# Designing a minibinder for elicitor-responsive protein 3

The target is elicitor-responsive protein 3 from Poales.

Target sequence: MSIHGLILEVRVTGCRKLRDTEFFTRQDPYVVVEYATTKLRTRTCTDGGRNPTFDEKFHIPLIEGLRELNVIVWNSNTLTHDDFIGSGRVYLHKVLTNGYDDSSWPLQTRHMRSAGEVKLIMHVDVSAMVRD

Starting minibinder: NEEIKKLAEELIKSRKEDFKYVESNNDPDFKDFTFAIDDDGSIFVPFTKKTRKLFQKLMSLLLQ

This is the structural model for those sequences.
Amino acid sequence: MSIHGLILEVRVTGCRKLRDTEFFTRQDPYVVVEYATTKLRTRTCTDGGRNPTFDEKFHIPLIEGLRELNVIVWNSNTLTHDDFIGSGRVYLHKVLTNGYDDSSWPLQTRHMRSAGEVKLIMHVDVSAMVRD
Amino acid sequence: NEEIKKLAEELIKSRKEDFKYVESNNDPDFKDFTFAIDDDGSIFVPFTKKTRKLFQKLMSLLLQ
Repeated sequence: MSIHGLILEVRVTGCRKLRDTEFFTRQDPYVVVEYATTKLRTRTCTDGGRNPTFDEKFHIPLIEGLRELNVIVWNSNTLTHDDFIGSGRVYLHKVLTNGYDDSSWPLQTRHMRSAGEVKLIMHVDVSAMVRD
Repeated sequence: NEEIKKLAEELIKSRKEDFKYVESNNDPDFKDFTFAIDDDGSIFVPFTKKTRKLFQKLMSLLLQ
């Protein structure tokens, strides 16, 4: 028995109410999605501030037994290290049960304080099951 | 696996029907439908009850 061949389509719609890491300018957020060895990032939303939009889709091979993924949000800097904004754990139970999940997920700082939220639209693509 | 392939085909067909149904805007019972069409033409719409049931049946076979 295997979910091998199933693809999780993850659309990173955007974020809201992000923690602001810059004092006088709008921050430039991007989102990293981690699932096992898969690590993907969105483009940077230049001047995106607290409510960036991305509308970027990723295709992630599903792994049997791994029913969560991580998201990490960074502020992109040109001359210094990027700033950590927040991270969250995204649970796949609903999308794996229903095939579709359109939800916002909380983001937290390293000290477990709110850092905003990320909106994901997820879908299970079964096209490989019919192709051969 | 013929049964799995057949269910996947039915699921894909049902997804296309869900999109056409939302696009037609003919049934007020689906007034809460939203949809998104990606850059590559992929359709992101909520599953109707029929499509969700097909997905659940397929998943039960895969996870046996």

All structures and binding outcomes here are computed, not measured.

## F55L and L58M

In the binder's second helix, Phe55 rests against target residues Leu96 to Gly99 and Val124, while Leu58 meets target Val126. Computed binding goes down with these two mutations, so the starting sequence remains the working design. The new contacts are uncertain, but leucine may cover less of this broad patch than an aromatic ring does.

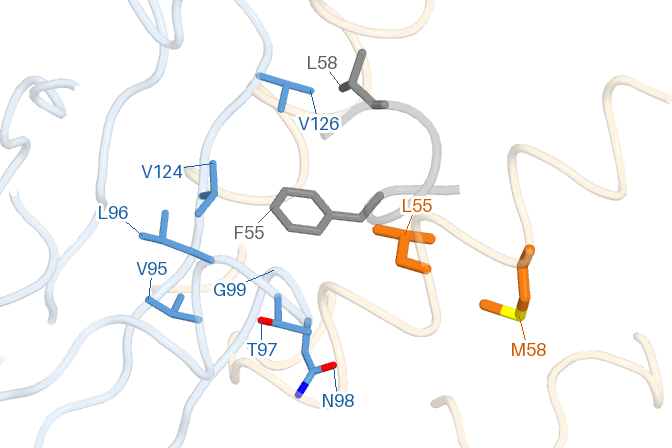
F55L and L58M on the earlier pose near target Leu96, Val124 and Val126, with old side chains gray, new ones orange and target residues blue. Dashes in these pictures mark polar contacts in a single prediction; a bond that most other predictions lack is treated as absent in the text.

## F55N and L63N

Asparagine replaces both Phe55 and the binder's Leu63, which only grazes target Met1, Ile3, Glu64 and Arg67. The predicted effect is negative. No reliable pose emerges, though a small polar amide is probably a poor substitute for the ring against target Leu96 and Val124.

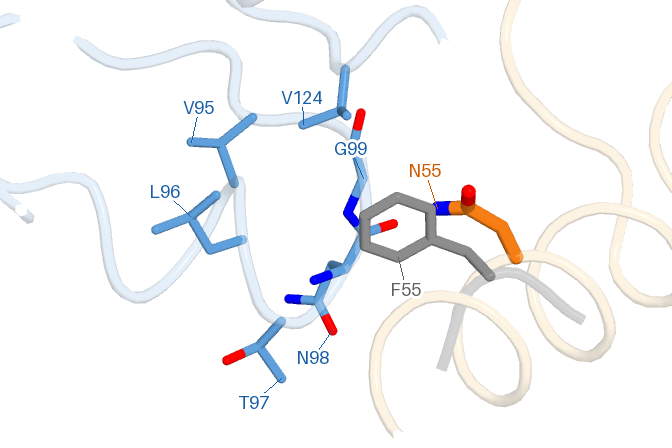
F55N on the earlier pose, near target Leu96 to Gly99 and Val124.

## F44L and R52Q

Phe44, on the binder's second strand, lies against target Arg11, Lys57, Ile121 and His123; Arg52, in the second helix, touches target Asn98. Computed binding is essentially unchanged, and the working design stays. Although the pose is uncertain, neither original side chain seems indispensable.

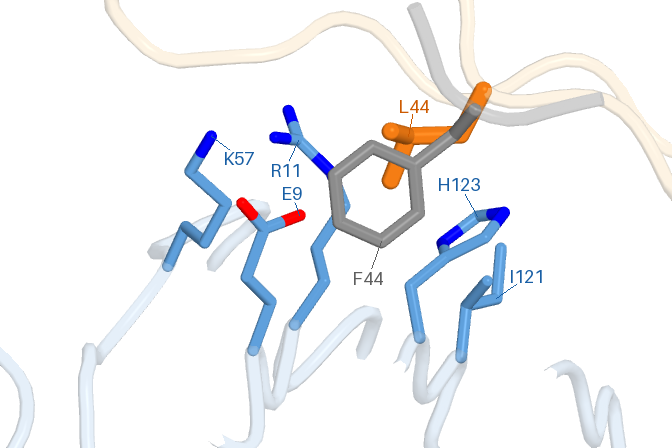
F44L beside target Arg11, Lys57, Ile121 and His123.

## I4E and L58M

Ile4, in the binder's first helix, contacts target Met129, and Leu58 contacts target Val126. With this pair, computed binding goes down. The model cannot place the binder reliably. Glutamate may put a charge against a nonpolar surface, but L58M has now appeared in two weaker predictions and could also be responsible.

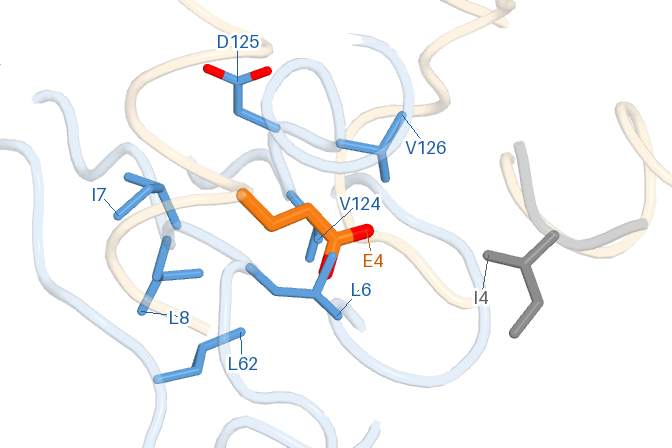
I4E on the earlier pose, with target Leu6, Val124 and Val126.

## L11A and Q64E

The binder's Leu11 leans on target Val126 from the first helix, while its terminal Gln64 brushes target Met1. These mutations have a negative predicted effect. Without a dependable pose, one plausible reading is that alanine is too short to cover the valine.

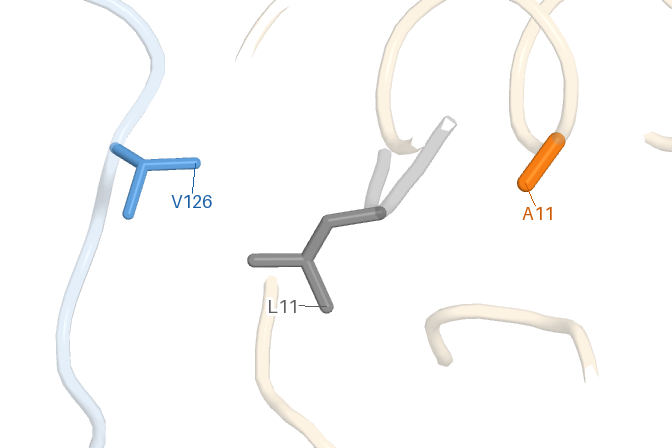
L11A on the earlier pose, beside target Val126.

## P46V, M59E and L63V

Binder loop residue Pro46 touches target Tyr100, Met59 in the second helix touches target Leu6, and Leu63 makes only glancing contacts. Computed binding goes down for this design, whose placement is unclear. A charge beside Leu6 could be costly, as could loosening the loop by removing proline.

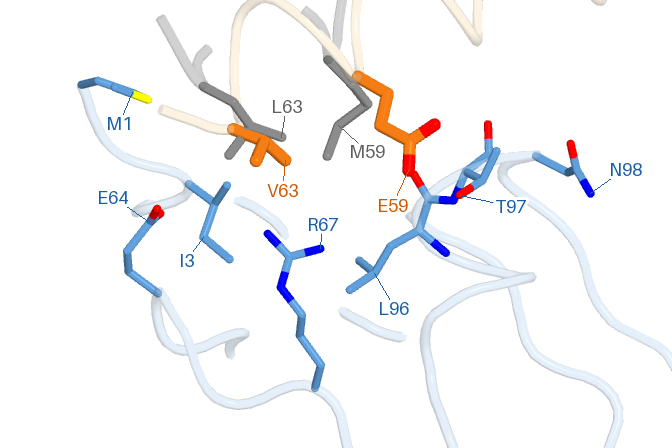
M59E and L63V on the earlier pose, with target Ile3, Glu64, Arg67 and Leu96.

## I4S, F44N and R52Q

These mutations replace the binder residues touching target Met129, the patch around Ile121, and Asn98, respectively. The predicted effect is negative, and the new contacts are unresolved. Because R52Q was tolerated alongside F44L, the likelier cause is the loss of nonpolar surface at position 4 or 44.

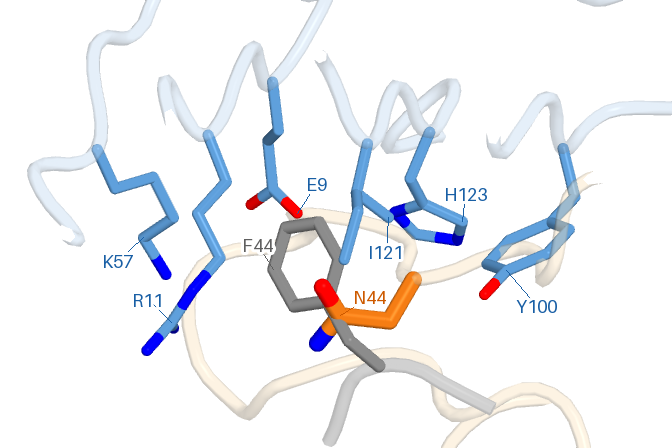
F44N on the earlier pose, near target Arg11, Lys57, Ile121 and His123.

## L11G, F44L and F47T

Binder Leu11 covers target Val126, Phe44 meets the target's strands, and loop residue Phe47 lies along target Asn98 to Tyr100. Here computed binding goes down, with no trustworthy pose. F44L was tolerated earlier, which points toward helix-destabilizing glycine at 11 or the missing ring at 47.

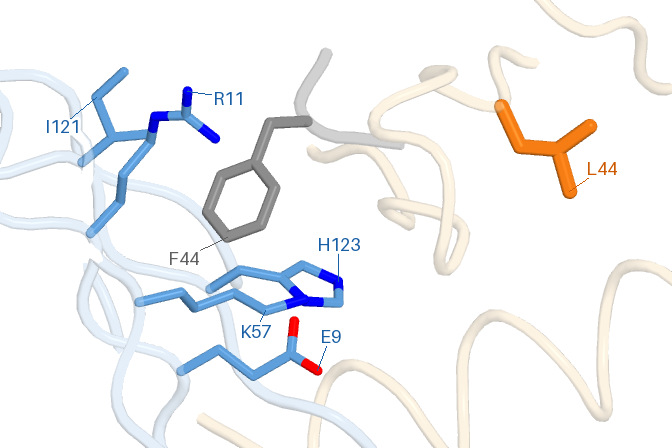
F44L on the earlier pose, near target Arg11, Lys57, Ile121 and His123.

## P46A and F47Y

Both mutations lie in the binder loop where Pro46 and Phe47 meet target Tyr100. Together their predicted effect is negative. The pose is uncertain; since tyrosine keeps the ring, a more flexible loop without proline is one possible explanation.

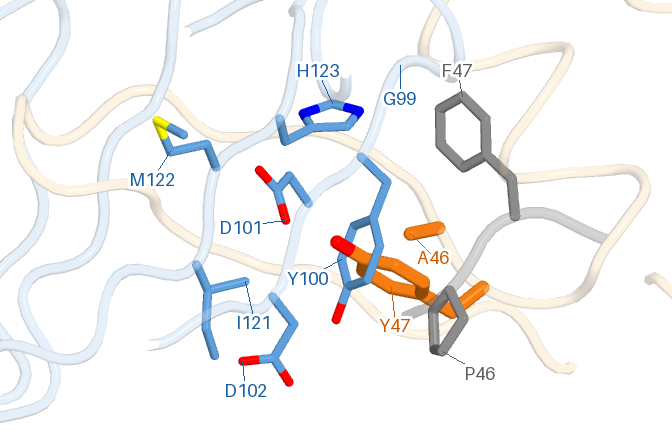
P46A and F47Y on the earlier pose, near target Gly99, Tyr100 and His123.

## T34I and D39K

Thr34 and Asp39 sit in binder loops, neither in lasting contact with the target. Computed binding goes up, and this becomes the working design. The new residues make no lasting contact either, so contacts do not explain the gain.

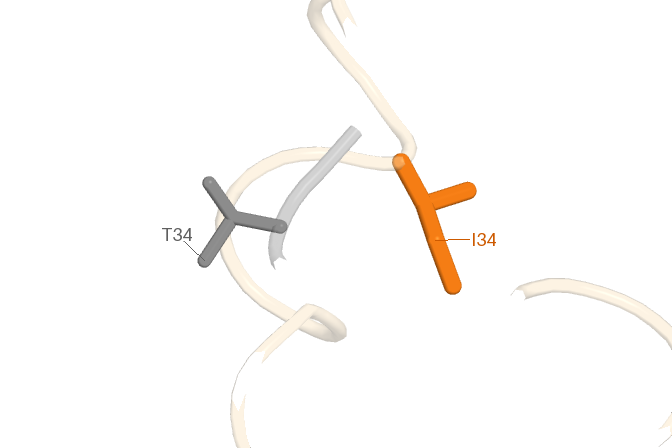
T34I with the old binder laid onto the new pose, and no target residue close enough to draw.

## F44M and L62R

Binder Phe44 now touches target Glu9 as well as its earlier partners. Leu62, ending the second helix, contacts target Leu6 and Met129 and forms a backbone hydrogen bond with target Ser2. The predicted effect is negative. No firm pose is available, but charged arginine probably suits those nonpolar neighbors poorly.

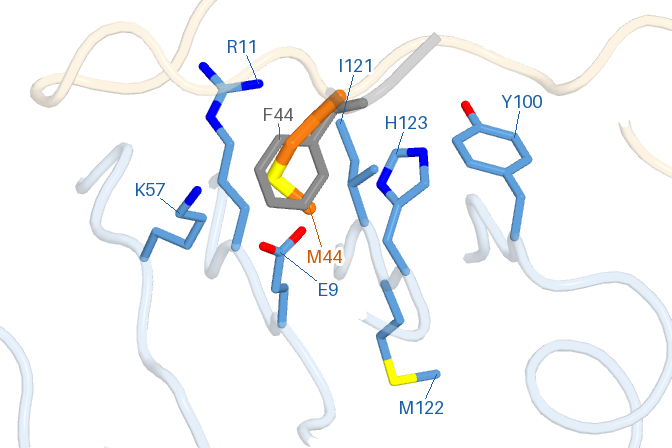
F44M near target Glu9, Arg11, Lys57, Ile121 and His123.

## N1Q, A36K and L58A

The binder's Asn1 has no stable partner, Ala36 on its first strand grazes target Arg11, and Leu58 meets target Val126. Computed binding goes down sharply. With the pose unresolved, two explanations remain plausible: lysine repels Arg11, or alanine leaves a gap beside Val126.

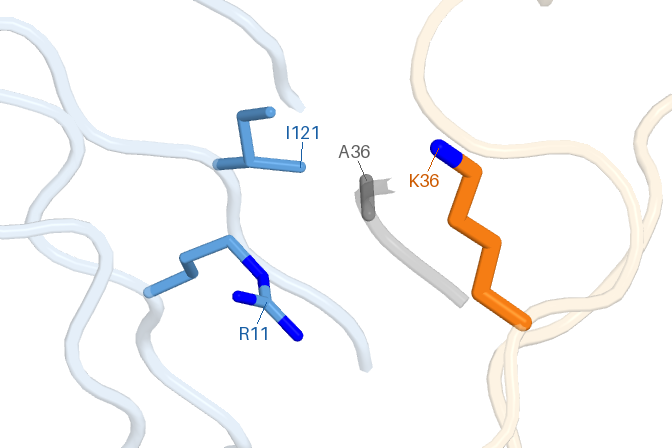
A36K on the earlier pose, near target Arg11 and Ile121.

## F47Y and L62V

Binder Phe47 contacts target Asn98 to Tyr100 and His123, while Leu62 meets target Ser2, Leu6 and Met129. The predicted effect is positive, and both mutations join the working design.

Tyr47 trades its contacts along Asn98 to Tyr100 for a hydrogen bond to His123, which its added hydroxyl can supply. Val62 loses the Ser2 bond but keeps Leu6 and Met129 and adds target Ile3; binder Leu58 also reaches Met129. F47Y fared differently alongside P46A, so its value may depend on the surrounding loop, or L62V may supply the gain.

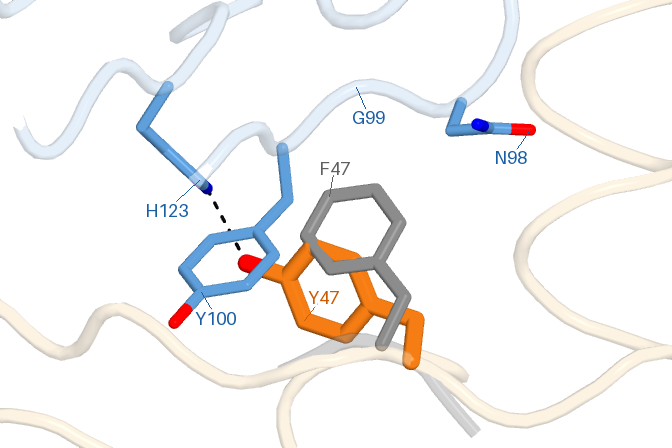
F47Y beside target Asn98, Gly99, Tyr100 and His123.

## I34T, D38N and V45W

Binder loop residues Ile34 and Val45 only brush target Tyr100, while Asp38, on the first strand, forms salt bridges with target Arg11 and Lys57. Computed binding goes up, making this the working design.

Trp45 spreads across target Tyr100, Asp102 and Ile121, and the restored Thr34 touches target His123. Asn38 gives up the salt bridges. Elsewhere, binder Phe35 reaches Ile121, Ile43 reaches Asp102, and Asp32 makes a backbone hydrogen bond with Lys57, while Pro46 and Arg52 lose their contacts. Broader packing around the large indole ring probably outweighs the losses, although no mutation is isolated.

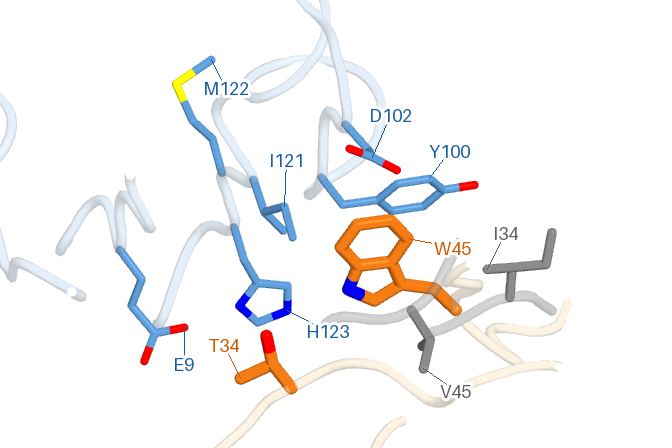
V45W and I34T near target Tyr100, Asp102, Ile121 and His123.

## I12L, F44D and M59L

Binder Ile12, in the first helix, touches target Val126 and Val130, and Met59 touches target Leu6. Phe44 no longer has a steady partner. The predicted effect is strongly negative, so the working design stands.

Both leucines keep the old contacts, Leu59 adds target Leu96, and Asp44 remains unengaged. However, binder residues 32, 34 and 35 lose their hold on the target. A charge at 44 may disturb the binder's own fold and displace that loop.

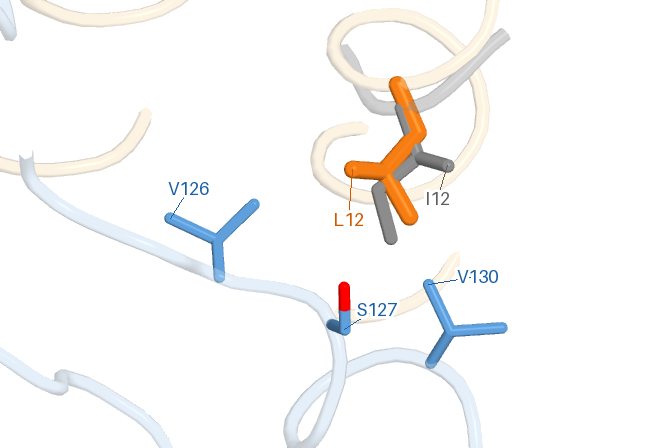
I12L beside target Val126, Ser127 and Val130.

## A36S and N38D

Neither Ala36 nor Asn38, on the binder's first strand, holds a steady target contact. Computed binding goes down steeply. Ser36 hydrogen-bonds to target Arg11, and Asp38 and binder Asp40 form salt bridges with target Lys57, but the pose shifts and binder residues 32, 34 and 35 again disengage. The new polar contacts appear to favor a poorer arrangement.

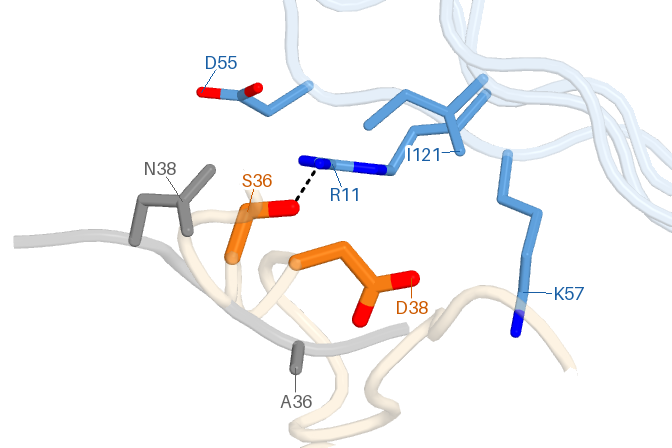
A36S and N38D near target Arg11 and Lys57, with the old binder laid onto the new pose.

## F30W and F55L

Binder loop residue Phe30 has no regular partner, while Phe55 still covers target Leu96 to Gly99 and Val124. The pair has a large negative predicted effect and yields no reliable pose. Every design replacing Phe55 has lost ground, suggesting that its ring matters, though each carries a second mutation.

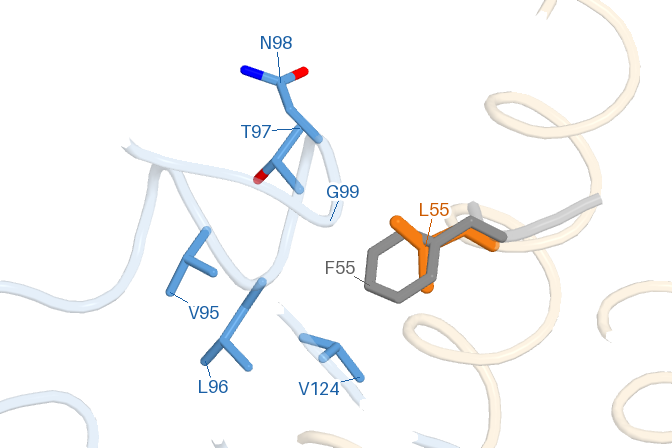
F55L near target Leu96 to Gly99 and Val124.

## The final design and what the target favors

The best design carries D38N, D39K, V45W, F47Y and L62V. Its computed binding is far above the start's, and its interface is predicted with confidence.

Final sequence: NEEIKKLAEELIKSRKEDFKYVESNNDPDFKDFTFAINKDGSIFWPYTKKTRKLFQKLMSLVLQ

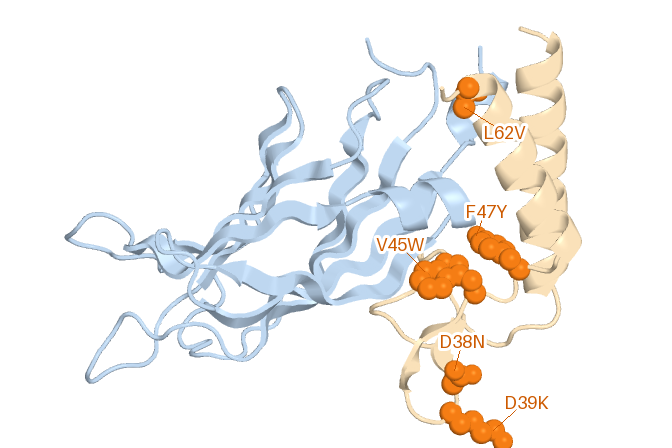
The final complex, with the target pale blue, the binder pale orange and side chains that differ from the start as orange spheres.

The predictions favor nonpolar side chains at binder positions 4, 11, 12, 58, 59 and 62, covering target Leu6, Val126, Met129 and Val130, and an aromatic ring at 55 against Leu96 to Gly99 and Val124. Around target Tyr100, Asp102, Ile121 and His123, they favor large rings: Trp45, hydrogen-bonding Tyr47 and Phe35, supported by Thr34 and Ile43.

They disfavor charged or much smaller residues at the nonpolar helix contacts, and possibly replacing binder Pro46 or charging position 44. Extra polar bonds to target Arg11 and Lys57 seem worth avoiding when they cost the contacts of binder residues 32 to 35. Since every design combines mutations, these preferences remain inferences.